# A two-helix minibinder against a DUF4180 protein

The starting design is a 77-residue minibinder that lays two helices and their connecting loop across a mostly helical face of its target, a DUF4180 domain-containing protein from Actinomycetes.

Target: MTDAIDLVHDIPVWLCAPDGPIVRETRDALDLIGDAGYHEARWVVLPVARLDGDFFRLRTGLAGEVLQKFAQYDMRLAVVGDITSYVEASTALRDLVRESNRGTQTWFLADLDALGARLAGTGDDRTEEPGDPRRAGVVGKG

Starting design: NKKGKGKKEKRKEKRRRIRAVKYELYEEAYKQMKRFHAELEKKNPGLSDDEVMEALMKKMRKLFRIIENILAEMAAE

A model of the two together, with the target as the first chain:
Amino acid sequence: MTDAIDLVHDIPVWLCAPDGPIVRETRDALDLIGDAGYHEARWVVLPVARLDGDFFRLRTGLAGEVLQKFAQYDMRLAVVGDITSYVEASTALRDLVRESNRGTQTWFLADLDALGARLAGTGDDRTEEPGDPRRAGVVGKG
Amino acid sequence: NKKGKGKKEKRKEKRRRIRAVKYELYEEAYKQMKRFHAELEKKNPGLSDDEVMEALMKKMRKLFRIIENILAEMAAE
């Protein structure tokens, strides 16, 4: 399995393979953002298996750094997999997950079916308007 | 249609300016978070993992809110 571009409800996503390189530091996230951007994806879909445990230990600062870089480069992130043990151990992480899932920049979801359902709910709306963080692409008429 | 082209070009330029400002604001926030984290740990070595994590998240949320407010004001101009 390799990382690959795909369309989920007409939304281009960079699907990261579960057995690819581990994101251990901010530079690894920048590599994913670059790969996704090169393939014109609007989302990076990252299995939990691709994240070093330090990501979920918020004291390390890694999660904050990664989320800030995704926002900085206008790339949305979906972390996919079971994070139950992490959120049970940390109120701060539970709150981060809850807050993130209410927005459109970063989602923590159980599986790809959940991602598909979420993207289906947003894909028909406002897909053509540029400059809105909830949308991708440039809308123009000449 | 000269007017149509002008309006489209103005919107494109505005979007480019907003994106450039967003990049710089989040770069500054990234630097502030690293400084904040270092000072938090240095000045408060006895804090628990949860306490440090709560402080980091609180600071990050504040910075993100400030950034998004600035960007929203630019979009409304």

The binder's first helix follows the target from Glu65 to Asp74, while its second reaches target Leu58, Ala92, Leu96 and Glu99. Both helices and the loop gather around target Arg59. All structures and binding outcomes here are computed, and none has been checked by experiment.

## Along the two helices

Binder Tyr30 lies against target Glu65, Gln68 and Lys69, with a backbone hydrogen bond to Gln68. Judge the Tyr30→Gly mutant: does predicted binding drop?

No, it climbs sharply, and this mutant becomes the running best. Gly30 only grazes Gln68, and binder Met60 loses touch with target Gly64. The contacts do not explain the gain, though the ring may have crowded the target helix.

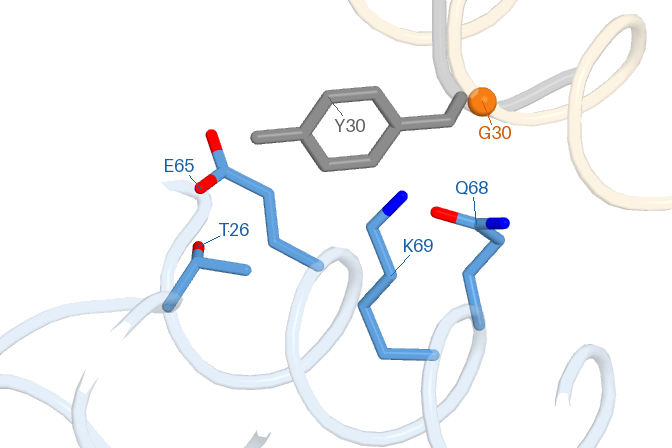
Tyr30→Gly beside target Thr26, Glu65, Gln68 and Lys69, with the old side chain in gray, the new in orange and target residues in blue. In every panel, a dashed line is a polar contact in that particular model; only those that persist from model to model count as bonds in the text.

Binder Glu27 forms a salt bridge with target Lys69 and a hydrogen bond to Gln72, while binder Glu41 pairs with target Arg59. What happens on introducing Glu27→Met and Glu41→Ile?

Predicted binding decreases steeply, and the pair is discarded. The binder can no longer be placed reliably. Losing both charges is a plausible cause, but this mutant cannot divide the blame.

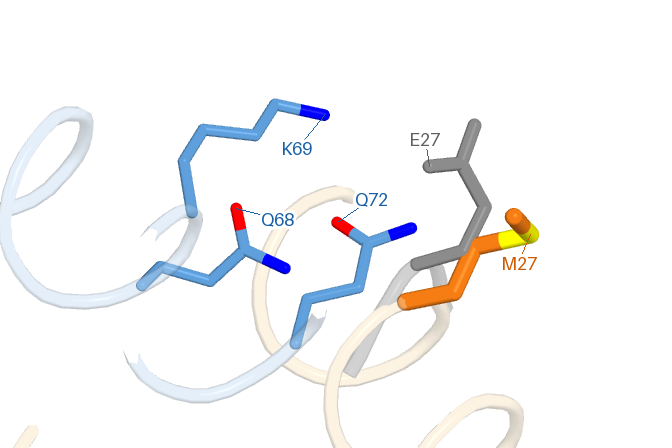
Glu27→Met beside target Gln68, Lys69 and Gln72.

Binder Tyr23 rests on target Gln72 and Tyr73, with a backbone hydrogen bond to Gln72, and binder Phe64 meets target Gln68. Do Tyr23→Arg and Phe64→Trp compromise binding?

No, the mutant is predicted to match the running best, which stays in place. Arg23 keeps the tyrosine's contacts, while Trp64 touches target Leu67 and Gln68 and hydrogen-bonds to the latter. Binder Asp50 also gains hydrogen bonds to target Ser90 and Thr91, yet the additions bring no net benefit.

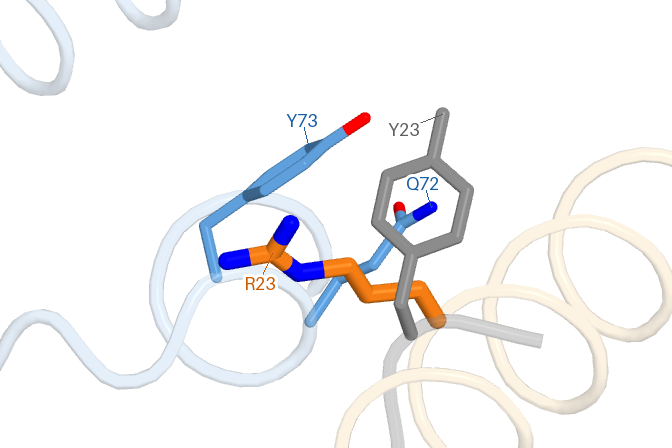
Tyr23→Arg beside target Gln72 and Tyr73.

Binder Tyr23 thus remains on target Gln72 and Tyr73, and binder Met57 sits against target Leu58 and Leu96. Judge Tyr23→Phe with Met57→Leu: does modelled binding drop?

No, it climbs, and both mutations are carried forward. Phe23 preserves the contacts without a hydroxyl, and Leu57 meets target Ala92, Asp95 and Leu96. A better nonpolar fit is possible, but neither mutation can be credited alone.

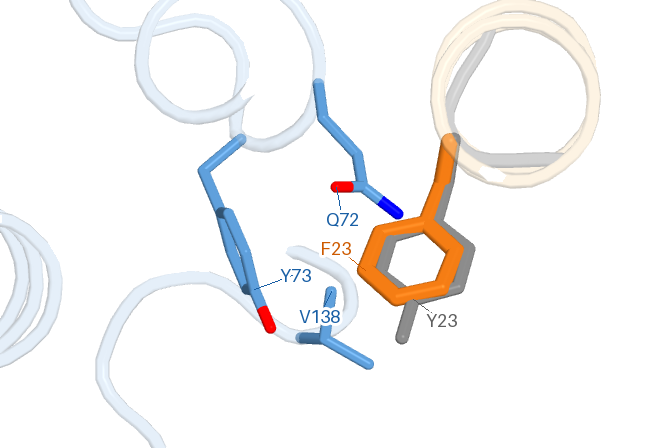
Tyr23→Phe beside target Gln72, Tyr73 and Val138, with the old binder laid onto the new pose.

The ring of binder Phe23 now covers target Gln72 and Tyr73. What does Phe23→Arg do to binding?

Predicted binding decreases, so phenylalanine stays. Arginine touches the same residues and keeps the backbone hydrogen bond, leaving no lost contact to blame. An aromatic ring probably suits this patch better than a flexible, charged chain.

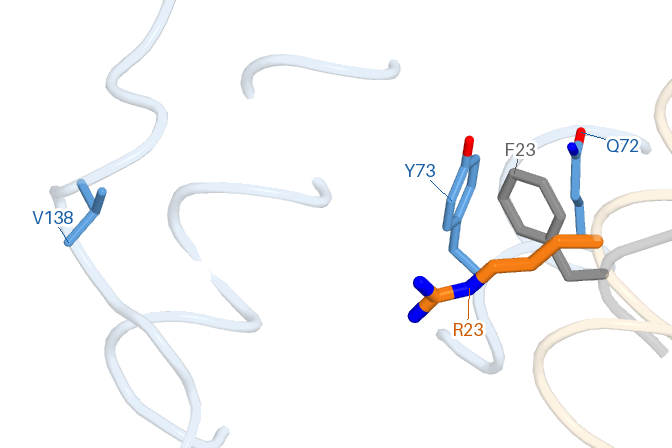
Phe23→Arg beside target Gln72, Tyr73 and Val138.

## The surface around target Leu58

In the running best, binder Met53 presses against target Arg57, Leu58 and Arg59. Does Met53→Gly compromise binding?

No, it is a predicted improvement and becomes the running best. Gly53 only skims target Leu58, Arg59 and Ala92, but binder Asp49 gains a salt bridge to target Arg57, and binder Asp50 a hydrogen bond to target Ser90. Removing bulk seems to let these neighbours reach their partners.

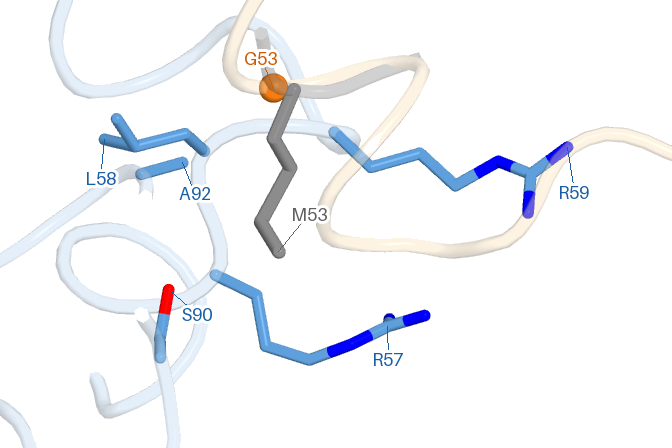
Met53→Gly beside target Arg57, Leu58, Arg59, Ser90 and Ala92.

Binder Gly53 makes only glancing contact with target Leu58, Arg59 and Ala92. Judge the Gly53→Trp mutant: does computed binding drop?

Yes, it drops a long way, and glycine is retained. Tryptophan reaches target Leu58, Ala92 and Leu96, but the binder shifts. Its Asp50 no longer rests against target Ser90 and Thr91, and its Leu56 leaves Arg59. The large ring likely acts as a wedge.

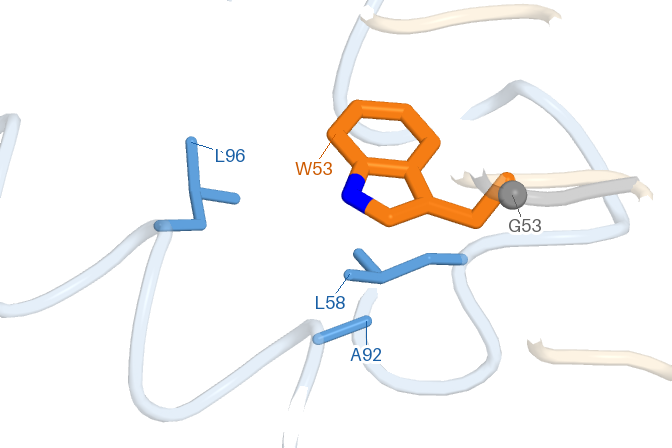
Gly53→Trp beside target Leu58, Ala92 and Leu96, with the old binder laid onto the new pose.

## Around target Gln72 and Ala92

Binder Glu27 pairs with target Lys69 and hydrogen-bonds to Gln72. What happens with Glu27→Gln?

Predicted binding stays put, and the running best is unchanged. The neutral amide keeps the hydrogen bond but loses the salt bridge, suggesting that this charge pair adds little.

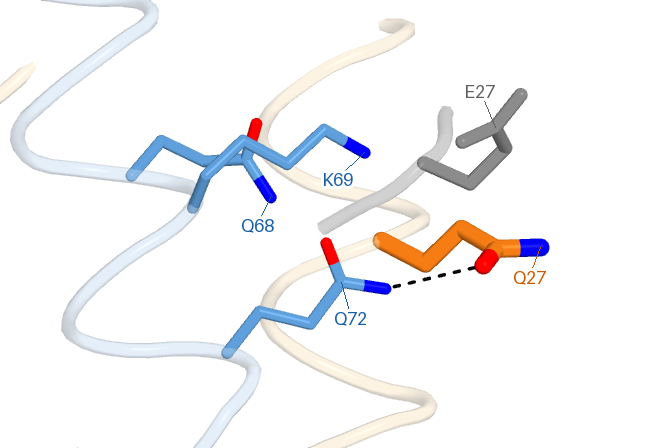
Glu27→Gln beside target Gln68, Lys69 and Gln72.

Binder Asp50 hydrogen-bonds to target Ser90 and the backbone of Thr91 and Ala92, while binder Phe64 leans on target Leu67 and Gln68. Do Asp50→Glu and Phe64→Leu compromise binding?

No, the prediction matches the running best, and neither is adopted. Glu50 keeps those hydrogen bonds, whereas Leu64 finds no lasting partner. The site appears to accept a carboxylate on either length of side chain.

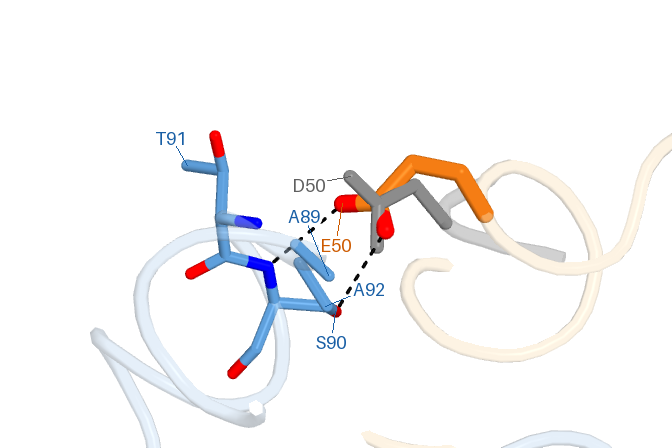
Asp50→Glu beside target Ala89, Ser90, Thr91 and Ala92.

Binder Phe23 still lies against target Gln72 and Tyr73. Judge the Phe23→His mutant: does predicted binding drop?

No, it holds steady, and Phe23 remains. Histidine keeps the contacts and adds hydrogen bonds to both residues. Its flat ring may be what matters, with the new bonds merely repaying the cost of taking a polar group out of water.

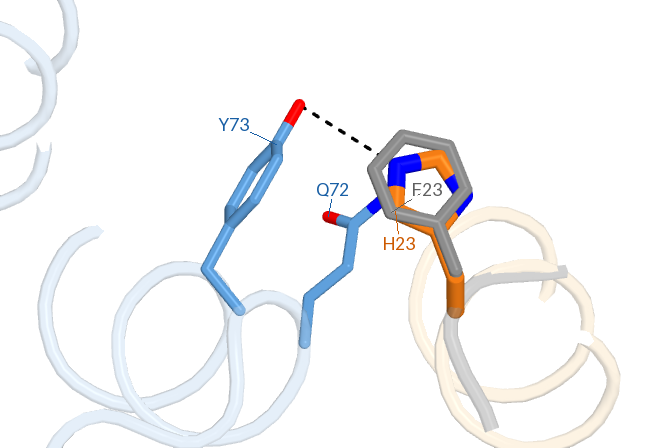
Phe23→His beside target Gln72 and Tyr73.

Binder Phe64 contacts target Leu67 and Gln68. What follows from Phe64→Val?

Modelled binding stays put, as does the running best. Valine makes no persistent contact, while binder Tyr26 and Met60 settle against Gln68. Either the ring contributes little or these neighbours compensate.

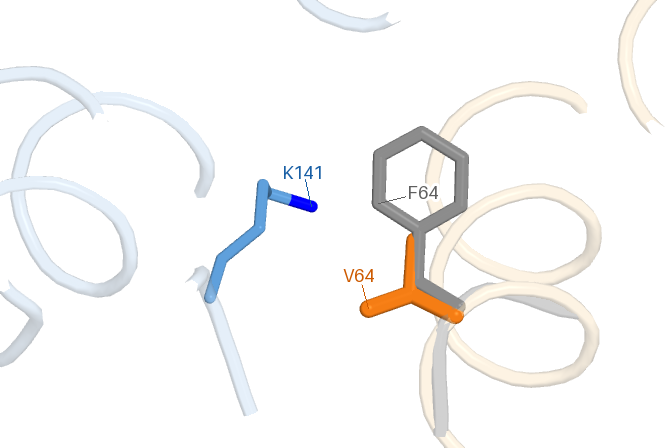
Phe64→Val with target Lys141, with the old binder laid onto the new pose.

Binder Glu54 touches target Ala92 and sits near the likewise negative Asp95. Does Glu54→Lys compromise binding?

No, it is predicted to match the running best and is not kept. Lys54 touches target Thr91 and Ala92 and hydrogen-bonds to Thr91. Since reversing the charge brings no gain, the repulsion from Asp95 is probably mild.

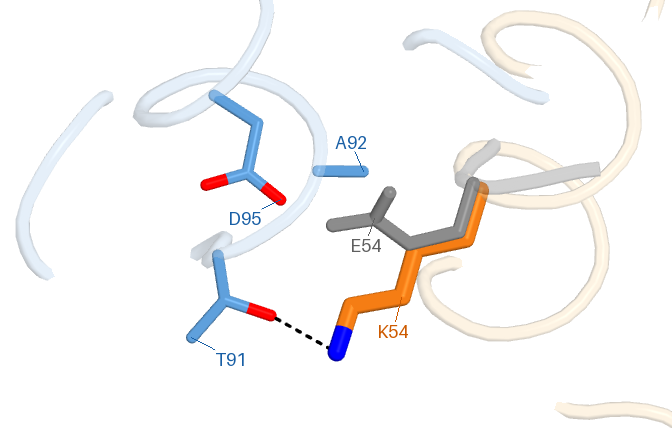
Glu54→Lys beside target Thr91, Ala92 and Asp95.

## Target Arg59 and its surroundings

Binder His37 hydrogen-bonds to the backbone of target Arg59 and touches Thr60, while binder Asp49 forms salt bridges with target Arg57 and Arg59. Judge His37→Phe with Asp49→Glu: does predicted binding drop?

Yes, it drops, and both are set aside. Phe37 touches Arg59, but its ring cannot supply the hydrogen bond. Glu49 keeps a salt bridge only to Arg57, and binder Leu47 loses its backbone hydrogen bond to Arg59. A looser hold on that arginine may be responsible, though this mutant alone cannot separate the mutations.

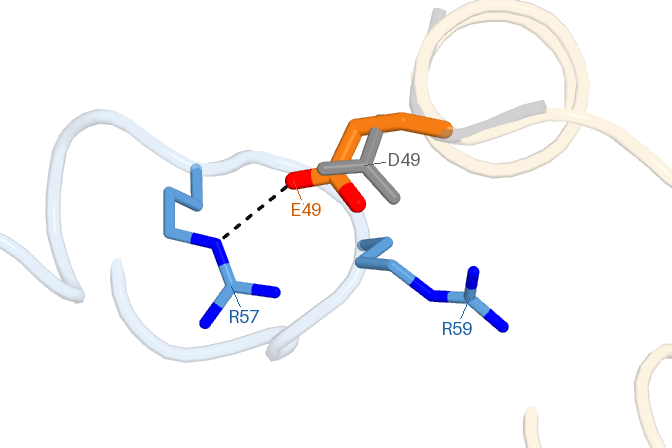
Asp49→Glu beside target Arg57 and Arg59.

Binder Leu57 rests against target Asp95 and Leu96. What happens on introducing Leu57→Ala?

Computed binding stays put, and leucine remains. Alanine just brushes target Leu58, while binder Met60 picks up target Leu67. A large side chain seems unnecessary here.

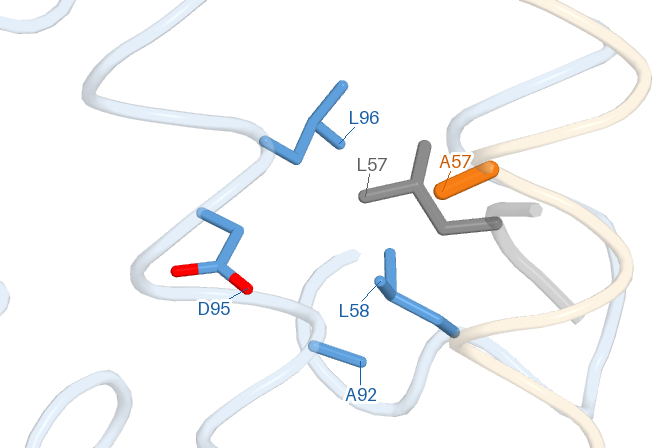
Leu57→Ala beside target Leu58, Ala92, Asp95 and Leu96.

Binder Asp49 bridges target Arg57 and Arg59. Does Asp49→Glu by itself compromise binding?

No, its prediction matches the running best, which keeps aspartate. The salt bridge to Arg59 and the backbone hydrogen bond from binder Leu47 disappear again, now without apparent cost. This points to His37→Phe, alone or in combination, as the source of the double mutant's decline.

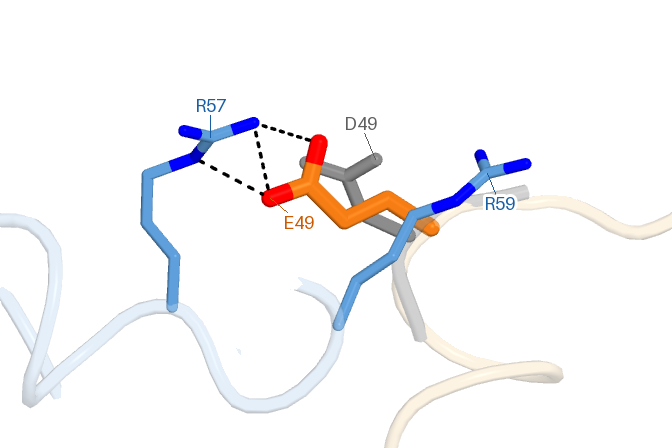
Asp49→Glu with target Arg57 and Arg59 alongside.

Ser48, in the binder's loop, scarcely reaches target Arg59. Judge the Ser48→Tyr mutant: does predicted binding drop?

Yes, it drops severely, so serine stays. No dependable placement emerges, so there are no new contacts to interpret. Serine may shape the loop or cap the second helix, or tyrosine may simply be too large.

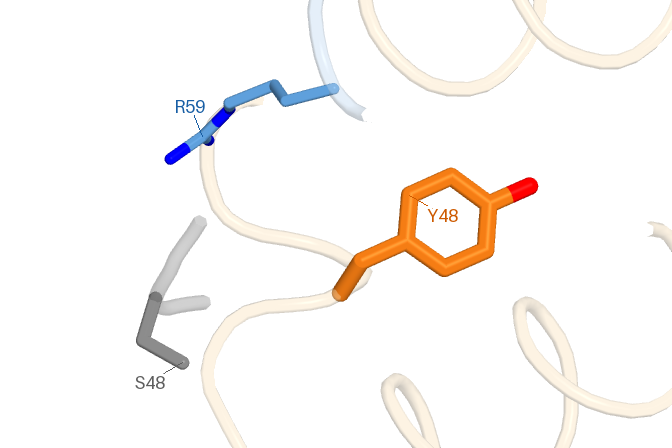
Ser48→Tyr beside target Arg59, with the mutant laid onto the earlier design's pose.

## Facing target Glu65 and Lys69

Binder Glu27 engages target Lys69 and Gln72, while binder Lys34 now only grazes target Glu65. What happens with Glu27→Ala and Lys34→Arg?

Predicted binding stays put, and neither is carried forward. Ala27 gives up the salt bridge and hydrogen bond, Arg34 remains marginal, and binder Phe23 loses its backbone hydrogen bond to Gln72. Glu27 therefore looks dispensable. That casts suspicion on Glu41→Ile in the earlier steep loss, although a poor fit of Met27 is not excluded.

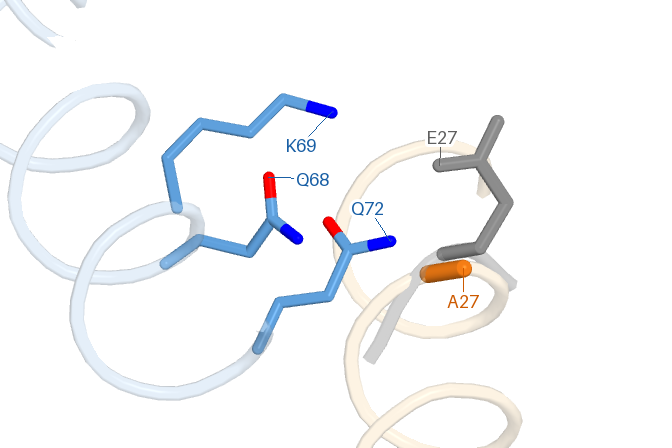
Glu27→Ala beside target Gln68, Lys69 and Gln72.

## The whole interface

The best design overall carries Tyr23→Phe, Tyr30→Gly, Met53→Gly and Met57→Leu. Its interface is confidently modelled, and its predicted binding is far better than that of the starting design.

Final design: NKKGKGKKEKRKEKRRRIRAVKFELYEEAGKQMKRFHAELEKKNPGLSDDEVGEALLKKMRKLFRIIENILAEMAAE

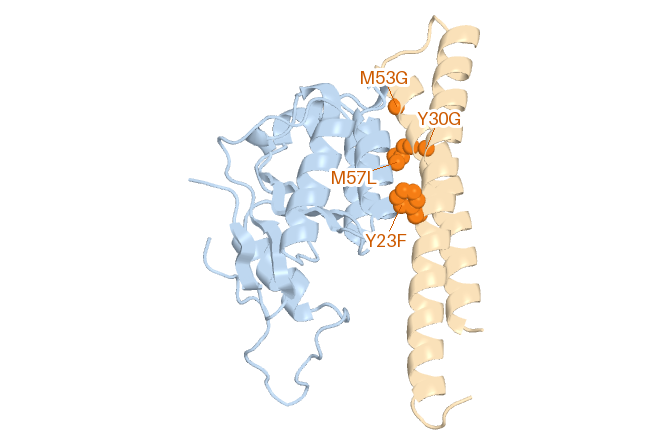
The final complex, with the target in pale blue, the binder in pale orange and side chains that differ from the start as orange spheres.

The predictions favor a binder that surrounds target Arg59 with polar partners: histidine at binder position 37, an acidic residue at 49 and probably another at 41. Binder Val52 and Leu56 lie against the same arginine, and binder Lys22 and Arg61 pair with target Asp74 and Glu99, though no mutant tests these positions. A carboxylate at binder position 50 suits target Ser90 and the adjoining backbone, and a ring such as phenylalanine or histidine at 23 suits target Gln72 and Tyr73. Binder positions 27, 54, 57 and 64 allow some latitude.

The predictions also favor leaving room, with glycine at binder positions 30 and 53 and serine retained at 48. They argue against bulky side chains at those positions, arginine in place of Phe23 and, more tentatively, nonpolar replacements for His37 or Glu41.